# Minibinder variants against PTS sugar transporter subunit IIB

The target was PTS sugar transporter subunit IIB from Enterobacteriaceae.

Target sequence: MAILNLIRIDERLIHGQIVTSWVAKSRANTIVIADDEVYQDELQCDLLSMVTPPDIELKIKSVADAAAYINSPENSHVLLLVKTPGVVNSLIDHGVKLDDINVGNMGSKSNRTKYATTLWLTDEERNDFNKLLLLGKRVHLQVLPTDSAIELSQLLRK

Starting binder: PISPRRRAIIYFLMYLYKFFFQIMQSGPFSEELEAFLDELYELIEELISDSSDEDEAEEEAAE

In silico complex, binder last:
């Protein structure tokens, strides 16, 4: 079975030293990206391939196909990257078992409310995170592995 | 589809990004270099997502 070592929400997916740090921390040998738009975009796939460490296998898939891969008999250690908490909820609906969700940078945009320096959410994104919390999932804000983790349950309180 | 010229520009910028990223990894941390790389990455993303629409927007802006 493929082993889901870490799931991370990062709206930029793979960028800079952040992804290298999380590959090392998670001890993954495979990055899986679940995104229904990215997997169809040749240039986005080429960009993501170019920035992926050379000793790491990259798989860019639809959400449904990513869920199927995670549940497959492959012998891989997976860092799963998604852009939104909505995709995490969709992965759970497709049968992916996960308990702990890392949240990276979700930056300032016009329709987002600030919950922390690096955590700005729309109402829809907040509701999607609340769904995860109601399911008993641990959701923590941590941009780098060396940062202190902050529980989203604490950040989403009034 | 993306014009051959725009596609070439996008790949050139991708290689430029990779080059400066390797420089950033080999030396001391630089907030300026990190910010430059972030801007370059955003530009590449914009060019990829708006390649056809960007051609139309550039024509409109030139009017």

All structures and changes in binding described here were computed predictions, not measurements.

## The binder helices opposite target Arg12 and Leu47

The first variant changed glutamate 42 to glycine and isoleucine 44 to valine in the binder's second helix. Glu42 had grazed target Arg12, while Ile44 lay against target Leu47. Predicted binding was essentially unchanged, so the starting design remained the template for further substitutions. Gly42 and Val44 kept similar contacts, and binder Glu45 reached Arg12.

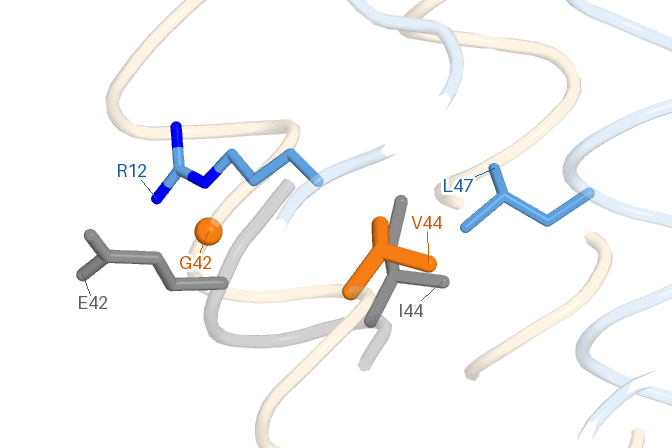
Glutamate 42 to glycine and isoleucine 44 to valine near target Arg12 and Leu47, with old side chains gray, new ones orange and target residues blue. Here and below, any dashes link polar atoms that lie close in one sampled model; only those that persist from model to model count as bonds in the text.

Arginine 7 to asparagine and tyrosine 11 to lysine, in the first helix, came with tyrosine 41 to methionine in the second. Arg7 had formed a salt bridge with target Glu42, Tyr11 had covered target Leu43 and hydrogen-bonded to Asp46, and Tyr41 had touched target Arg12, Leu47 and the Ile14 backbone. The predicted effect was negative. No reliable binding geometry emerged, perhaps because several polar anchors disappeared together.

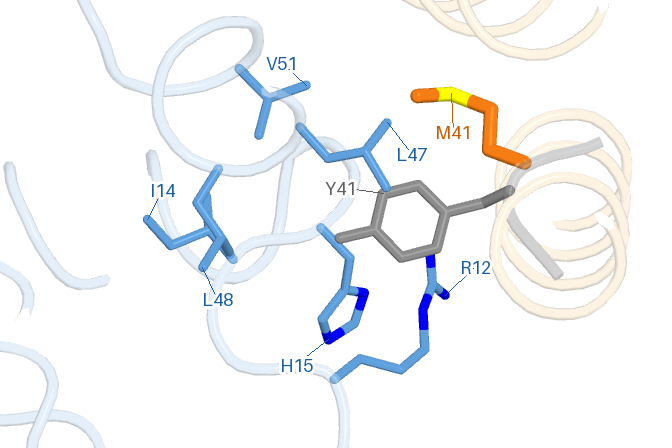
Tyrosine 41 to methionine, with target Arg12, Ile14, His15 and Leu47.

## Around target Gly16 and Gln17

The next variant took phenylalanine 21 to isoleucine and methionine 24 to alanine, both in the first helix. Phe21 had rested on target Gly16 and Gln17, and Met24 on Gln17. It scored above the template and replaced it. Ile21 kept Gly16, Ala24 kept Gln17, and the binder shifted, bringing Phe29 in its connecting loop onto target Gln17 and Leu144. Binder Ile44 and Ile48 loosened from Leu47, and Tyr41 lost its bond to Ile14. The smaller side chains probably made room for this seating, though neither was tested alone.

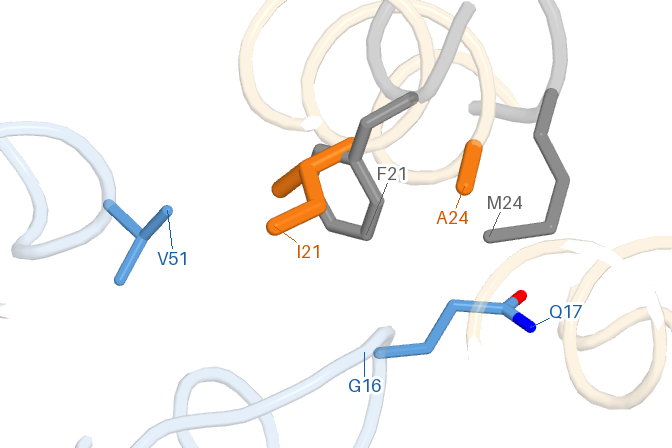
Phenylalanine 21 to isoleucine and methionine 24 to alanine, with target Gly16, Gln17 and Val51.

Lysine 18 to phenylalanine, phenylalanine 29 to leucine and aspartate 38 to glutamate followed. Their respective target partners had been Met50, the Gln17 and Leu144 patch, and Arg12 through a salt bridge. Predicted binding was weaker. Phe18 and Glu38 preserved their contacts, but Leu29 had no lasting partner, and binder Tyr17, Ile21 and Ala24 lost interactions with Gly16 and Gln17. Despite gains along the second helix, this end of the interface seemed to have loosened.

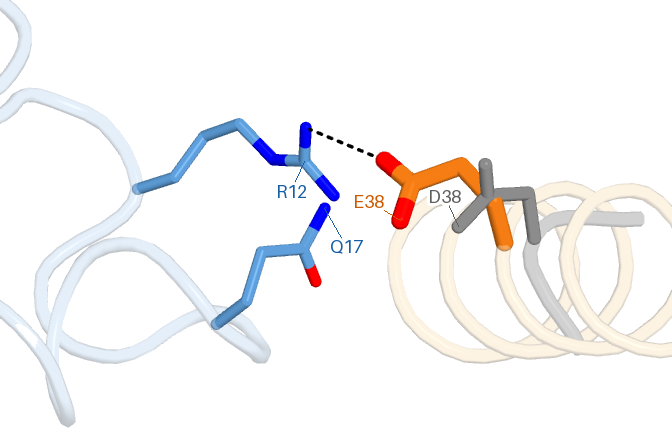
Aspartate 38 to glutamate, with target Arg12 and Gln17 and the old binder overlaid on the new pose.

## Positions along the second helix and its neighbor

Serine 49 to lysine altered a second-helix position with no consistent target contact. The variant scored level with the template and was not kept. Lys49 also stayed clear of the target, although binder Gln25 gained a hydrogen bond to target Thr20.

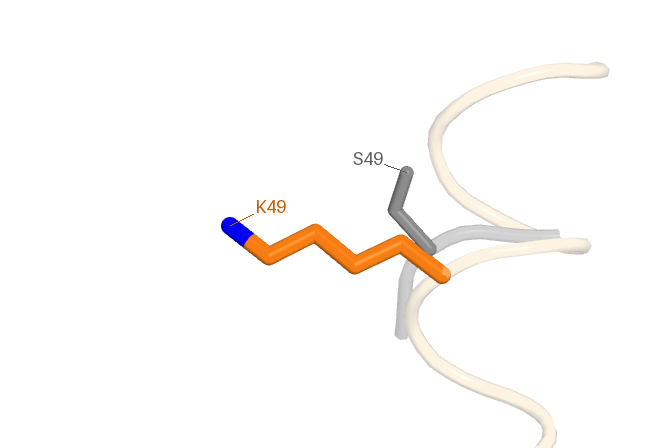
Serine 49 to lysine, with no target residue close enough to draw.

Glutamate 31 to proline changed another residue without a regular partner, at the start of that helix. The predicted effect was neutral, and the template stood. Pro31 remained off the interface, at a place where helices commonly tolerate proline. The bond from Gln25 to target Thr20 appeared again, while binder Glu34 lost target Ile18.

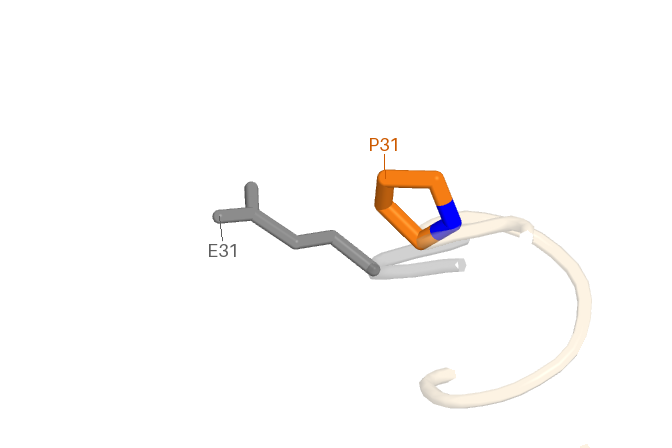
Glutamate 31 to proline, with no target residue within drawing range.

Isoleucine 10 to valine was paired with aspartate 38 to methionine. Ile10 had brushed target Leu43, and Asp38 had been salt-bridged to target Arg12. This was a poorer predicted binder. Val10 fell out of contact, and Met38 only skimmed Arg12 and target His15. Losing the charge pair was the likelier cause, since methionine could not complement arginine's positive charge.

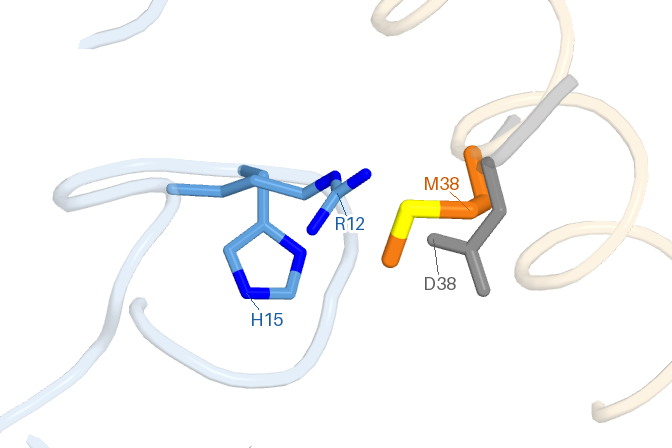
Aspartate 38 to methionine, with target Arg12 and His15.

## Facing the target helix from Glu42 to Met50

Another variant combined isoleucine 10 to threonine, tyrosine 11 to valine and isoleucine 44 to lysine. The isoleucines had lightly touched target Leu43 and Leu47, respectively, while Tyr11 had engaged Leu43 and Asp46. The combination was predicted to destabilize the complex. Lys44 reached Leu47, but Thr10 and Val11 made only glancing contacts, and binder Arg7 lost its salt bridge. Valine offered neither tyrosine's reach nor its hydroxyl, which plausibly weakened the first helix's hold.

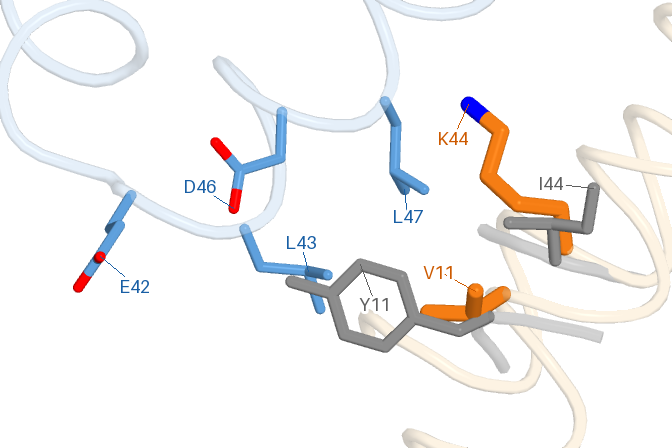
Tyrosine 11 to valine and isoleucine 44 to lysine, with target Glu42, Leu43, Asp46 and Leu47.

Methionine 14 to arginine came with isoleucine 48 to methionine. Met14 had nestled among target Leu43, Leu47 and Met50, and Ile48 had leaned on Leu43. The variant scored far below the template. Its placement on the target was too uncertain to assign contacts. Forcing a charge into that hydrophobic patch was a likely cause, although position 48 may have contributed.

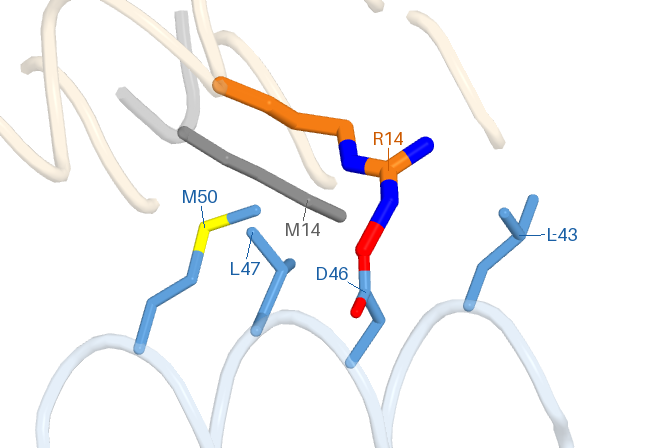
Methionine 14 to arginine, with target Leu43, Asp46, Leu47 and Met50.

## Polar contacts at target Arg12, Thr20 and Gln44

Glutamate 42 to aspartate shortened a binder side chain that by now lay against target Arg12 and formed a salt bridge with it. Predicted binding was stronger, and this became the template. Asp42 retained the bridge, binder Asp38 gained a hydrogen bond to target His15, and Ile48 reached target Gln44. The Gln25 bond to Thr20 returned too. The shorter acid may have drawn the helix into a closer fit, an opportunity apparently absent in the starting pose, where even glycine had been tolerated.

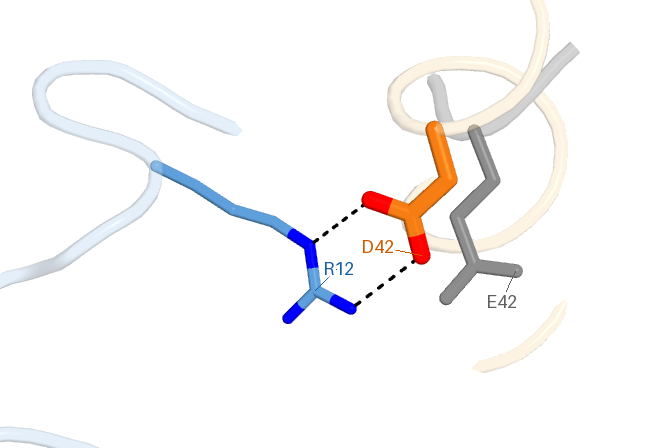
Glutamate 42 to aspartate, with target Arg12.

Phenylalanine 12 to serine, glutamine 25 to leucine and glutamate 45 to methionine came next. Phe12 had no lasting target contact, Gln25 had bonded to target Thr20, and Glu45 had grazed target Gln44 and Leu47. The set was predicted to stabilize the complex, and all three were carried forward. Ser12 stayed off the interface, Leu25 settled against target Gln17, and Met45 against Gln44. Nonpolar contact along these glutamine side chains may have outweighed the lost hydrogen bond, but no substitution could be credited individually.

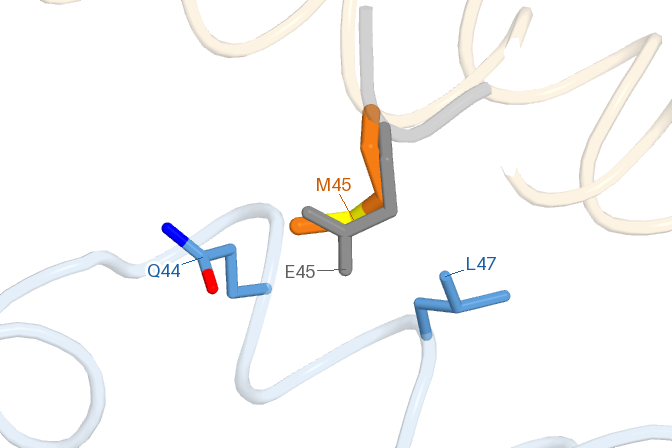
Glutamate 45 to methionine, with target Gln44 and Leu47.

## The target segment from His15 to Ile18

Arginine 7 to lysine, glutamate 34 to lysine and isoleucine 48 to glycine were applied together. Arg7 had paired with target Glu42, and Ile48 had touched target Leu43 and Gln44. Glu34 had lain against target Gly16 and Ile18, hydrogen-bonding to Gln17's backbone and side chain. The predicted effect was strongly negative. Lys7 and Gly48 kept only faint contacts, while Lys34 touched His15 and Ile18 without those bonds. Binder Tyr17, Ser30 and Leu37 also lost interactions here, suggesting that Glu34 had helped organize its neighbors.

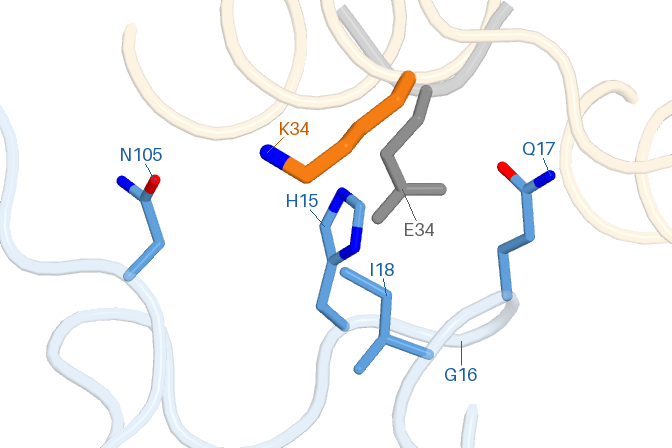
Glutamate 34 to lysine, with target His15, Gly16, Gln17 and Ile18.

Isoleucine 21 to leucine was combined with serine 49 to lysine. Ile21 had spanned target Gly16 and Val51, and Ser49 had no regular partner. Predicted binding hardly moved, leaving the template in place. Leu21 covered the same residues, as suited a side chain of equal size, and Lys49 stayed away. Binder Tyr17 slipped off target Leu47 without evident cost.

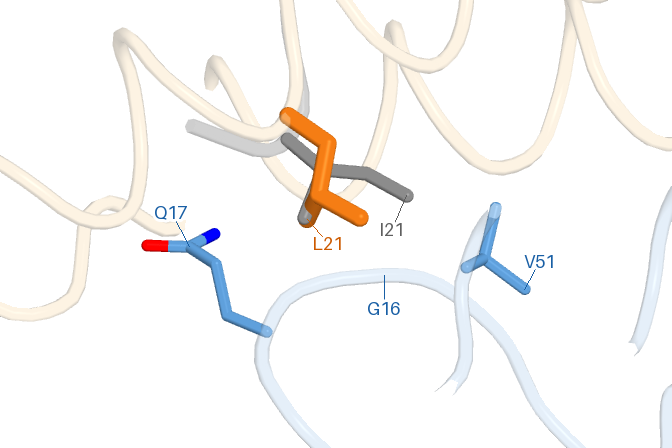
Isoleucine 21 to leucine, with target Gly16, Gln17 and Val51.

In the binder's loop, phenylalanine 29 to aspartate accompanied serine 30 to threonine. Phe29 had contacted target Gln17 and Leu144, and Ser30's backbone had bonded to Gln17. The result was a much poorer predicted binder. Asp29 hydrogen-bonded to Gln17 but abandoned Leu144, Thr30 disengaged, and binder Ile21 and Glu34 lost contacts. A small polar group apparently could not replace the ring's broad surface, though threonine may also have disturbed the loop.

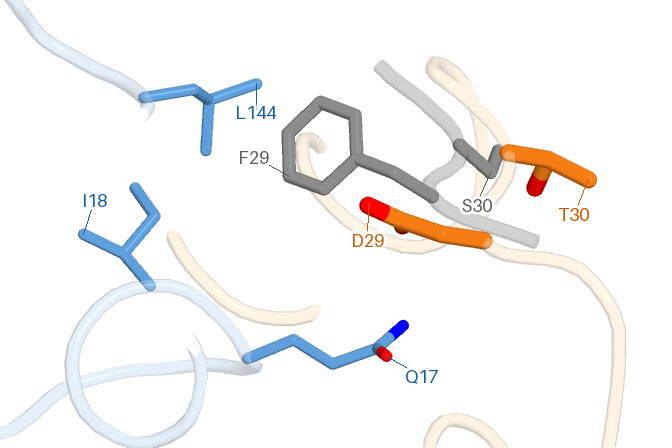
Phenylalanine 29 to aspartate and serine 30 to threonine, with target Gln17, Ile18 and Leu144.

Glutamate 34 to leucine, methionine 45 to threonine and isoleucine 48 to histidine all lay in the second helix. Glu34 had engaged target Gly16 through Ile18, Met45 had touched target Gln44, and Ile48 both Leu43 and Gln44. Predicted binding was much weaker. Leu34 kept only Ile18, Thr45 merely brushed target Leu47, and His48 gained a hydrogen bond to target Asp41. As with lysine at 34, binder Ser30 and Leu37 let go, again pointing to the acid's role, although position 48 had changed both times.

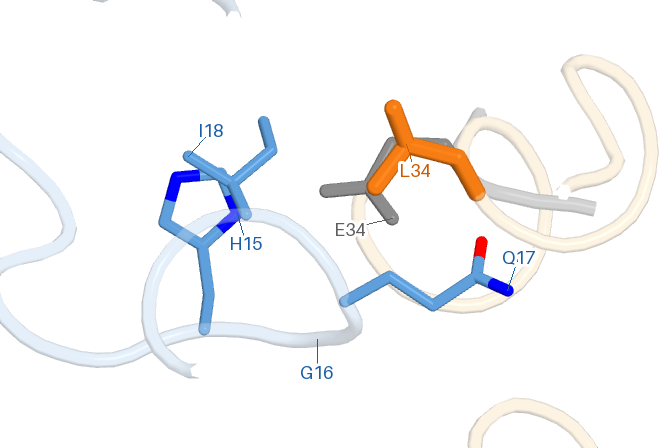
Glutamate 34 to leucine, with target His15, Gly16, Gln17 and Ile18.

## Across both binder helices

Leucine 25 to isoleucine, phenylalanine 29 to alanine and tyrosine 41 to tryptophan formed another variant. Leu25 and Phe29 had flanked target Gln17, with Phe29 also reaching Leu144. Tyr41 had contacted target Arg12, His15 and Leu47 and bonded to Arg12's backbone. This variant scored below the template. Trp41 spread onto target Ile14, Leu48 and Val51 but lacked that bond, while Ile25 loosened and Ala29 lost contact. The larger ring's coverage seemingly failed to offset the losses.

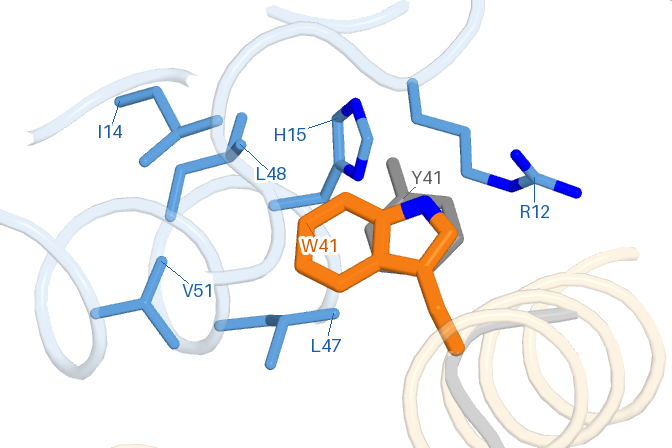
Tyrosine 41 to tryptophan, with target Arg12, Ile14, His15, Leu47, Leu48 and Val51.

Arginine 6 to lysine changed a first-helix residue with no persistent target contact. The predicted effect was negligible, and arginine stayed. Lys6 preserved the charge and remained outside the interface, while binder Met45 picked up target Leu47.

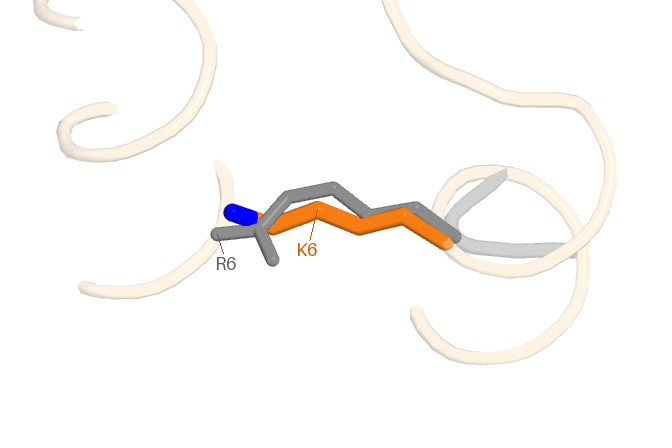
Arginine 6 to lysine, with no target residue near enough to show.

Tyrosine 11 to glutamine was paired with isoleucine 21 to glutamine. Tyr11 had engaged target Leu43 and Asp46, and Ile21 target Gly16 and Val51. The pair was predicted to destabilize the complex. Gln11 only grazed Leu43, whereas Gln21 kept Val51 and hydrogen-bonded to Gly16's backbone. That new bond probably could not repay the loss of tyrosine's ring and its bond to Asp46.

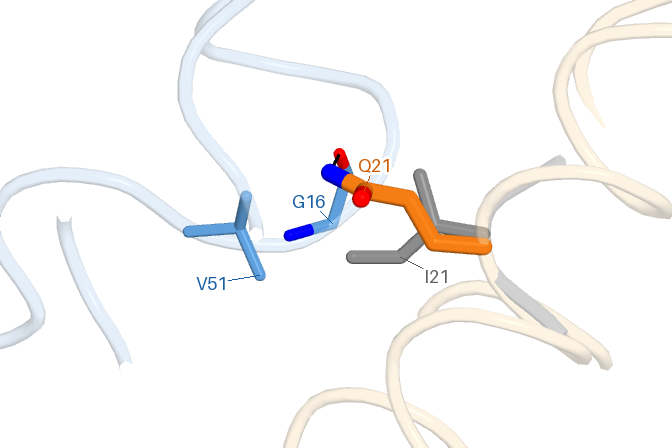
Isoleucine 21 to glutamine, with target Gly16 and Val51.

Isoleucine 21 to leucine, at the position facing target Gly16 and Val51, was also tried with glutamate 31 to proline, outside the interface. The variant scored about the same as the template and was not adopted. Leu21 again kept both contacts, Pro31 made none, and binder Tyr17 again left target Leu47, consistent with both substitutions being tolerated.

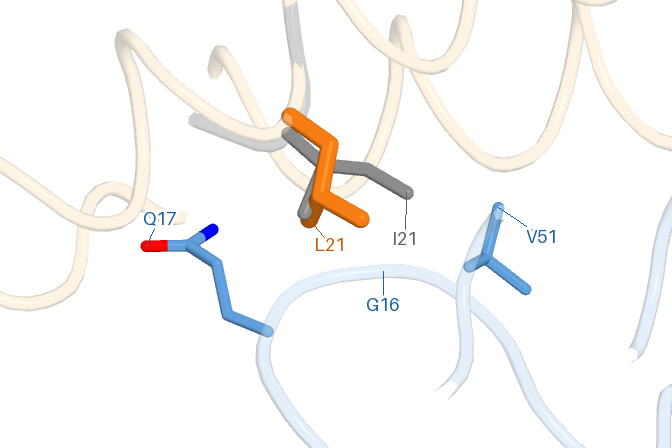
Isoleucine 21 to leucine, shown beside target Gly16, Gln17 and Val51.

## What the predictions favored

The best design carried Ser12, Ile21, Ala24, Leu25, Asp42 and Met45. It was a far better predicted binder than the starting design, with a confidently modelled interface.

Best design: PISPRRRAIIYSLMYLYKFFIQIALSGPFSEELEAFLDELYDLIMELISDSSDEDEAEEEAAE

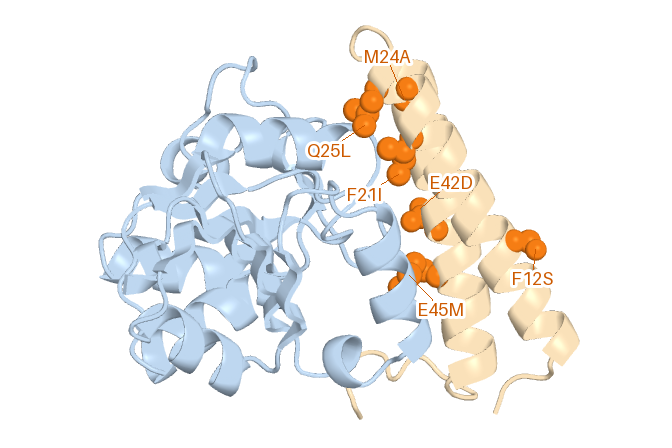
The whole complex, with the target pale blue, the binder pale orange and side chains that differ from the start as orange spheres.

Against target Leu43, Leu47 and Met50, the predictions favored a hydrophobic face built around binder Met14 and Ile48. Beside it, Tyr11 supplied a ring and a hydrogen bond to target Asp46, and Arg7 a positive charge for target Glu42. Target Arg12 was best met by short acids at binder positions 38 and 42, with Tyr41 bonding to its backbone.

Around target Gly16 and Gln17, the preferred binder residues were isoleucine or leucine at 21, alanine at 24, leucine at 25 and an aromatic Phe29 reaching target Leu144. Glu34 and the Ser30 backbone provided hydrogen bonds. At the other end, Met45 lay against target Gln44, while binder positions 6, 31 and 49 tolerated the changes tried.

Most substitutions came in groups, so individual assignments remained inferences. Within that limit, the predictions argued against putting a charge at binder position 14, removing the acid at 34 or 38, and replacing Tyr11, Phe29, Tyr41 or Ile48, even where the replacement offered new contacts.